# Shaping a nanobody against a bacterial acetyltransferase

The target is a bacterial acetyltransferase of the GNAT family: MKIDEVTFEIDSGLDVADVLALYRSAGWWEEGDDESAIPDILAGSWAVCAVRSQGRLIGIGRVLSDGRSDAYIQDIVVLSEFRGQGLGAQLVCFLRDHCVRQGLRWIGLVAEPGTQDFYERLGFRPLVGFIPMRLKQEH

The starting nanobody, numbered sequentially along its chain: QVQLQESGGGLVQAGGSLRLSCAASGSIPDGDAMGWYRQAPGKQRELVAVIFLGLADYADSVKGRFTISRDNAKNTVYLQMDSLRPEDTAVYYCNALNFRDGISEYWGQGTQVTVSS

All structures and binding effects here are model predictions, so experiments might show something different.

## The CDR2 leucines and CDR1

Q: Is L53N+L55F a favourable change for binding the target?

A: No, it is predicted to be unfavourable, and the starting design stays as the baseline. Both mutations sit in the binder's CDR2 loop. L53 lies against A89, Q90 and C93 on a target helix, and its backbone hydrogen bonds to Q90. The polar asparagine only grazes Q90. At binder position 55, phenylalanine keeps the contact with target F8 but trades F94 for Q90.

Elsewhere, binder A33 meets target D97, binder N95 gains a hydrogen bond to target R101, and binder E105 forms a salt bridge with target R105, while binder G31 loses its backbone bond to target R96. The lost packing probably outweighs the gains, though the effects of the two mutations cannot be separated.

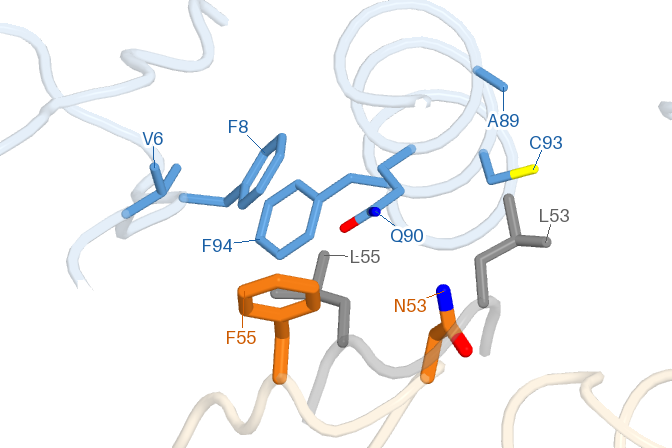
L53N+L55F beside target V6, F8, A89, Q90, C93 and F94, with old side chains in gray, new ones in orange and target residues in blue. Throughout, dashed lines are the polar contacts of just the one model drawn; a bond that most other predictions lack is treated as absent in the text.

Q: Does G31L+L55F raise binding?

A: It doesn't; it lowers predicted binding sharply. In the baseline, G31 in CDR1 hydrogen bonds through its backbone to target R96, and binder L55 rests against target F8 and F94. The variant cannot be placed reliably on the target, so there are no new contacts to compare. Leucine may restrict a backbone shape that glycine allows, or the larger ring at 55 may fit poorly.

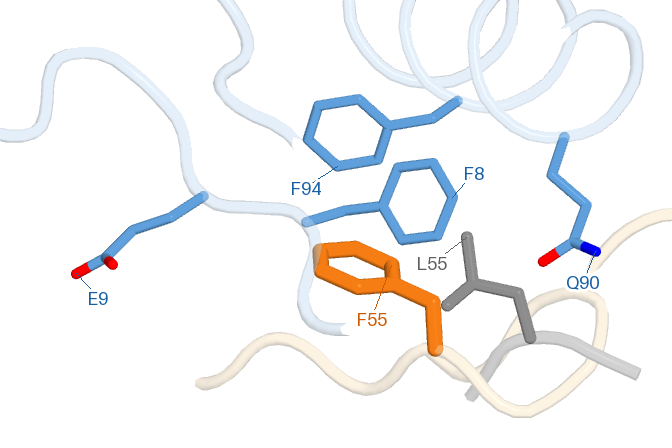
The L55F mutation, with target F8, E9, Q90 and F94.

## The start of CDR3

Q: How does L97I alter the interaction between binder and target?

A: The modelled interaction is greatly diminished. Binder L97 makes a hydrophobic contact with target V100, and with isoleucine no dependable binding arrangement emerges. The two side chains are the same size, but isoleucine branches closer to the backbone, which suggests that this position depends on shape as well as hydrophobicity.

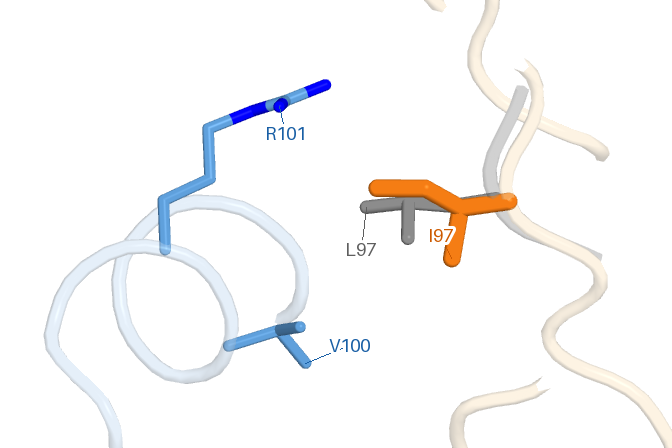
L97I laid onto the baseline's pose, with target V100 and R101.

Q: At a best estimate, does N95T strengthen, weaken or preserve binding?

A: It weakens binding a great deal, by this prediction. Binder N95 only brushes target R101 in the baseline, yet the threonine variant has no convincing position on the target. So light a contact does not explain so large a loss. One possibility is that asparagine helps set the shape of CDR3.

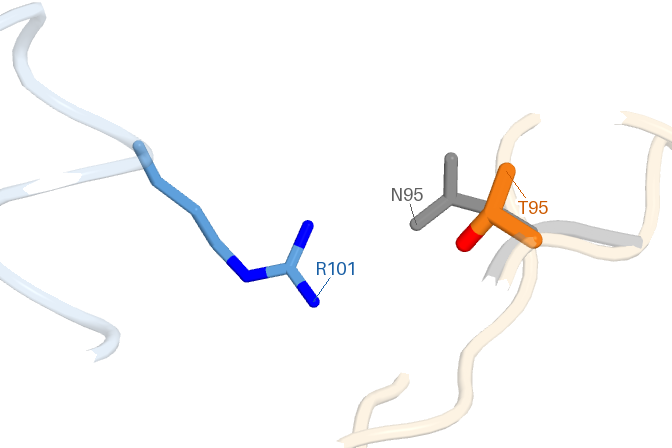
N95T laid onto the baseline's pose, with target R101.

## Around the target helix at Q90 and C93

Q: Which binds more strongly, L53V or the baseline?

A: The baseline is predicted to bind more strongly. Valine at binder position 53 keeps the backbone hydrogen bond to target Q90 and still lies against Q90 and C93, but it no longer reaches A89. Both valine and asparagine give up that contact, so leucine's longer hydrophobic reach seems to suit this stretch of helix.

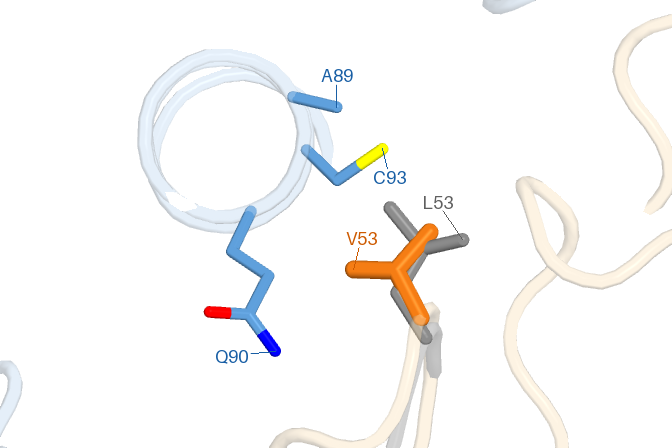
L53V, with target A89, Q90 and C93.

Q: Would D32E+G54Y be favourable for binding?

A: No, the prediction is strongly unfavourable. Binder D32 in CDR1 has only a glancing contact with target R96, as does binder G54 in CDR2 with target Q90. After the two mutations, the nanobody's placement is uncertain. A tyrosine replacing glycine could crowd the helix or strain the loop, but the longer acidic side chain at 32 could also contribute.

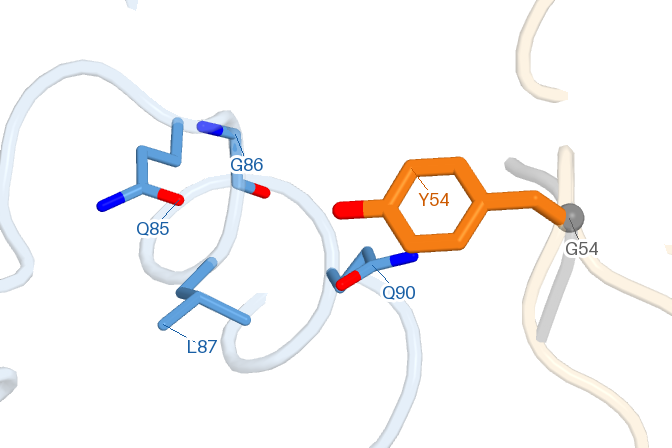
G54Y laid onto the baseline's pose, with target Q85, G86, L87 and Q90.

Q: Does F52M increase binding?

A: It does, according to the prediction, and this variant becomes the baseline. In CDR2, F52 sits against target C93 and F94. Methionine keeps both contacts and extends to target D97, while binder N95 gains a hydrogen bond to target R101. A flexible hydrophobic chain may follow the helix surface better than a rigid ring, letting nearby residues settle into place.

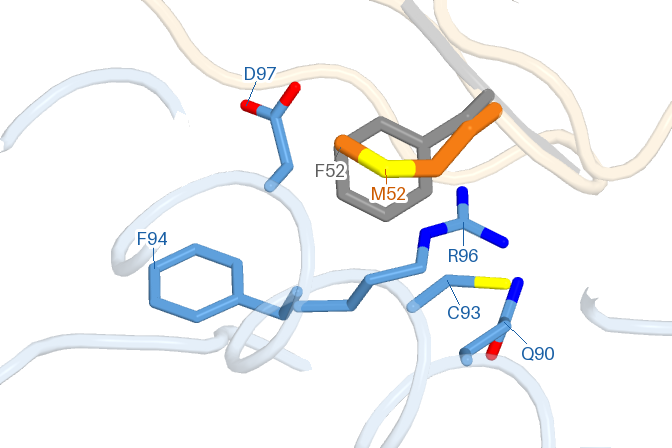
F52M, with target Q90, C93, F94, R96 and D97.

## The flanks of CDR3 and its neighbouring loops

Q: What does S104Q do to the interaction?

A: The computed interaction is much diminished. Binder S104, late in CDR3, has no lasting contact with the target, yet the glutamine variant cannot be positioned with confidence. The contacts offer no explanation, though an indirect effect on the loop's shape is possible.

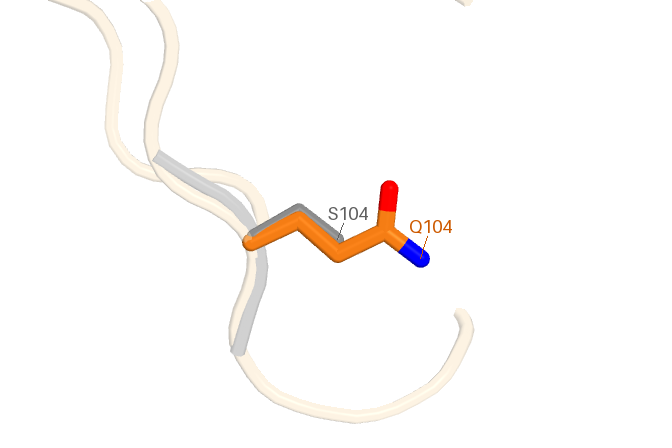
S104Q laid onto the baseline's pose, with no target residue close enough to draw.

Q: Is M52P likely to strengthen, weaken or preserve binding?

A: It weakens binding, by the computed estimate. Where binder M52 presses against target C93, F94 and D97, proline just skims C93 and D97. Binder Y37 and N95 both lose their hydrogen bonds to target R101, and binder L55 comes away from target F94. Proline is short and constrains the backbone, so it plausibly leaves a gap and shifts the surrounding interface.

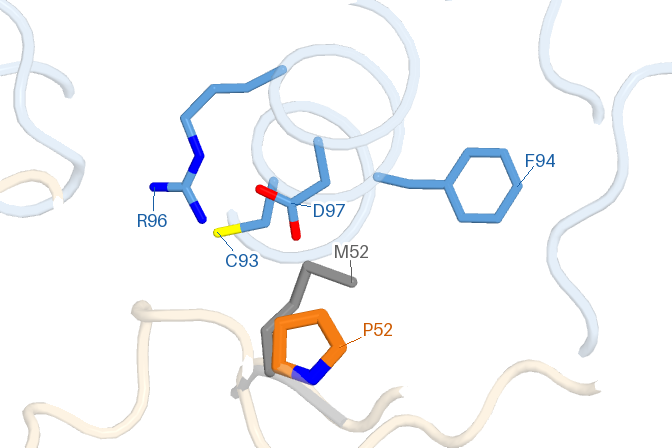
M52P, with target C93, F94, R96 and D97.

Q: Between N95A and the baseline, which binds more strongly?

A: The baseline, by a wide predicted margin. Binder N95 now hydrogen bonds to target R101, which alanine's methyl group cannot do, and the variant yields no trustworthy complex. Threonine also fares badly at this position, against a baseline lacking that bond, so asparagine may have a structural role as well.

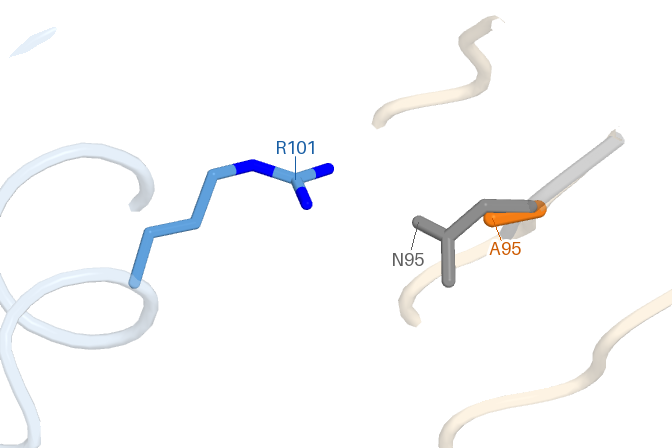
N95A laid onto the baseline's pose, with target R101.

Q: Is A33R a favourable mutation?

A: No, it is modelled as highly unfavourable. Binder A33 in CDR1 is in faint contact with target R96, D97 and R101. With arginine there, no reliable binding geometry is found. The likely trouble is a long, positively charged side chain in a small space beside two target arginines, even with the acidic D97 nearby.

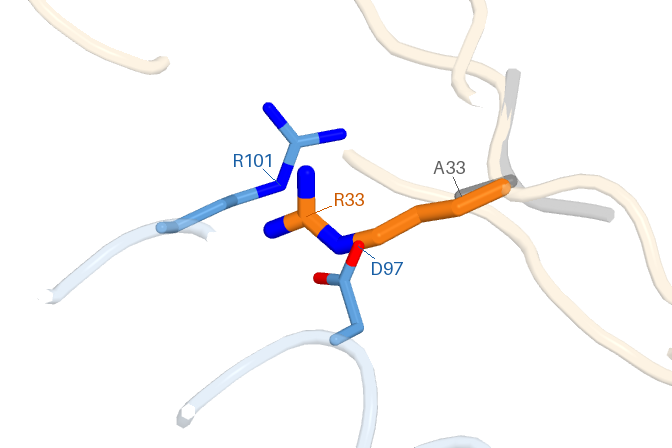
A33R laid onto the baseline's pose, with target D97 and R101.

## The middle of CDR3

Q: Does R100S raise binding?

A: It does raise predicted binding, and it joins F52M in the baseline. Binder residue 100 hydrogen bonds through its backbone to R125, in a target loop, both before and after the mutation, so the contacts do not account for the gain. Removing a positive charge near an arginine-rich surface may ease repulsion.

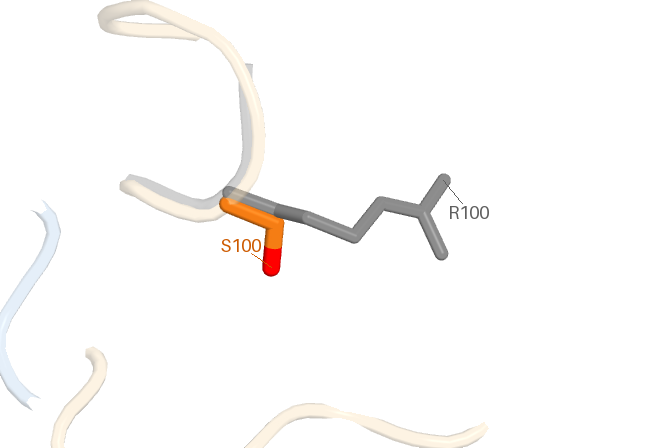
R100S, with no target residue close enough to draw.

Q: How does F99Q change the interaction with the target?

A: The predicted interaction is severely diminished. Binder F99 lies against target R96 and V100, and the glutamine variant has no well-defined place on the target. An aromatic ring can cover both a valine and the hydrocarbon stem of an arginine, a job that the smaller, polar glutamine probably does poorly.

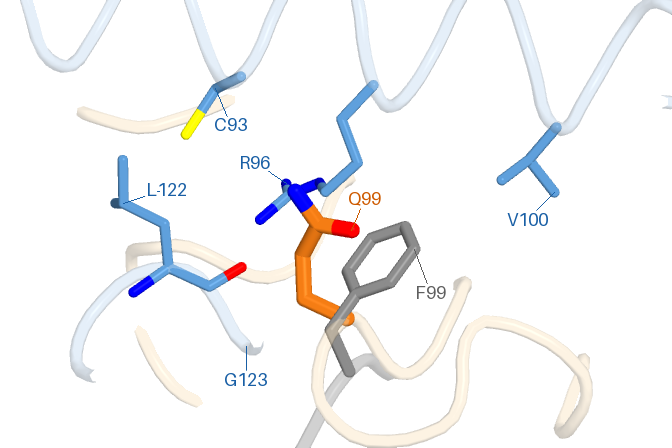
F99Q laid onto the baseline's pose, with target C93, R96, V100, L122 and G123.

## CDR1 and the charged stretch of the helix

Q: Should we expect G31N to strengthen, weaken or preserve binding?

A: It roughly preserves binding, by this prediction, and the baseline keeps G31. Asparagine retains the backbone hydrogen bond to target R96, adds a hydrogen bond to the backbone of target R121 and rests against target L122. The extra contacts bring no clear benefit, perhaps because taking water away from a polar side chain costs about as much as they return.

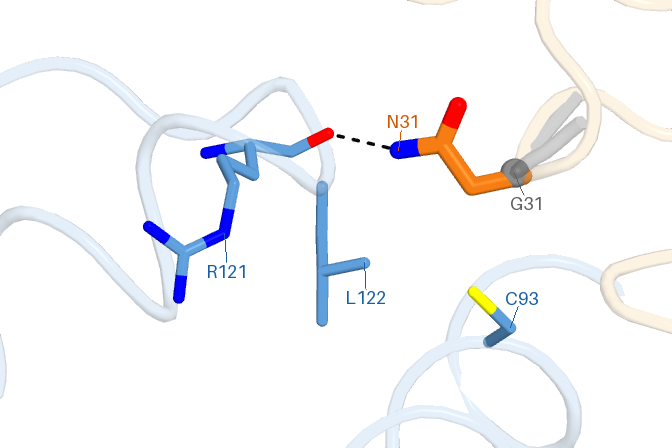
G31N, with target C93, R121 and L122.

Q: Which is the stronger binder, A33S+N98V or the baseline?

A: The variant is predicted to be stronger, and both mutations are carried forward. Binder A33 has only marginal contacts with target R96, D97 and R101, whereas serine hydrogen bonds to D97 and R101. Its small hydroxyl can both donate and accept a hydrogen bond, which suits a neighbouring aspartate and arginine. Binder position 98, in CDR3, makes no persistent target contact as either asparagine or valine.

Elsewhere, binder V50 gains contact with target R101, binder L55 loses contact with target Q90, and binder S100 loses its backbone bond to target R125. The serine's bonds are a tempting explanation for the improvement, but neither mutation is tried alone, and valine could help by shaping the loop.

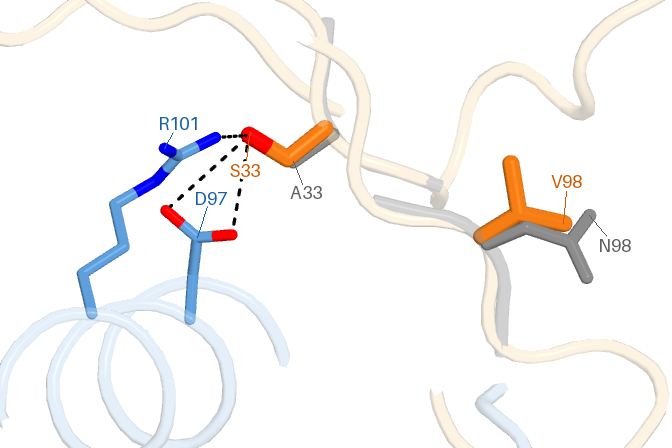
A33S+N98V, with target D97 and R101.

## What this target wants from a binder

The best design overall carries A33S+F52M+N98V+R100S. It is predicted to bind far better than the starting nanobody, and its interface is modelled with confidence.

Its sequence is: QVQLQESGGGLVQAGGSLRLSCAASGSIPDGDSMGWYRQAPGKQRELVAVIMLGLADYADSVKGRFTISRDNAKNTVYLQMDSLRPEDTAVYYCNALVFSDGISEYWGQGTQVTVSS

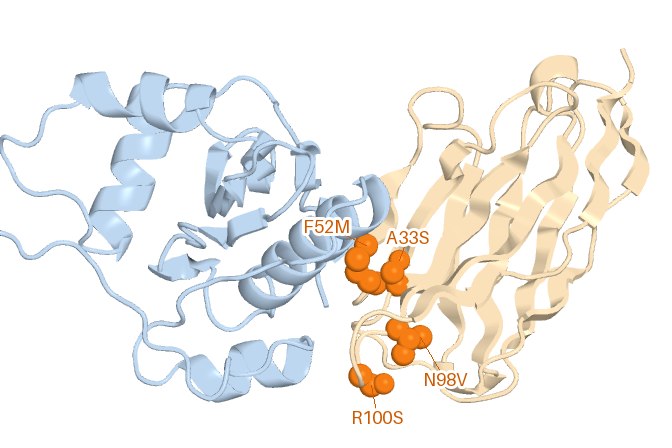
The whole final complex, with the target in pale blue, the binder in pale orange and the side chains of A33S+F52M+N98V+R100S as orange spheres.

The predictions favour a binder that covers the target's helical surface from A89 to R101 with well-fitted hydrophobic side chains. In CDR2, that means a flexible methionine at 52 against target C93 and D97, and a leucine at 53 that reaches target A89 while its backbone bonds to Q90. Binder L55 covers target F8 and F94, with binder D57 also against F94. In CDR3, L97, F99 and I103 gather around target V100, with leucine's shape preferred at 97 and the aromatic ring preferred to glutamine at 99.

Around the target's charged residues, the predictions favour polar partners. Binder S33, N95 and the framework residue Y37 hydrogen bond to target R101, and S33 also bonds to target D97. The backbone of binder G31 holds target R96, and binder E105 pairs with target R105. At binder positions 33 and 100, the favoured designs have a small serine, and arginine is best avoided.

The predictions also argue against shorter side chains at binder positions 52 and 53, isoleucine at 97, and threonine or alanine in place of N95. Even residues with no lasting target contact call for care, as S104Q shows, and added contacts like those of G31N need not improve predicted binding.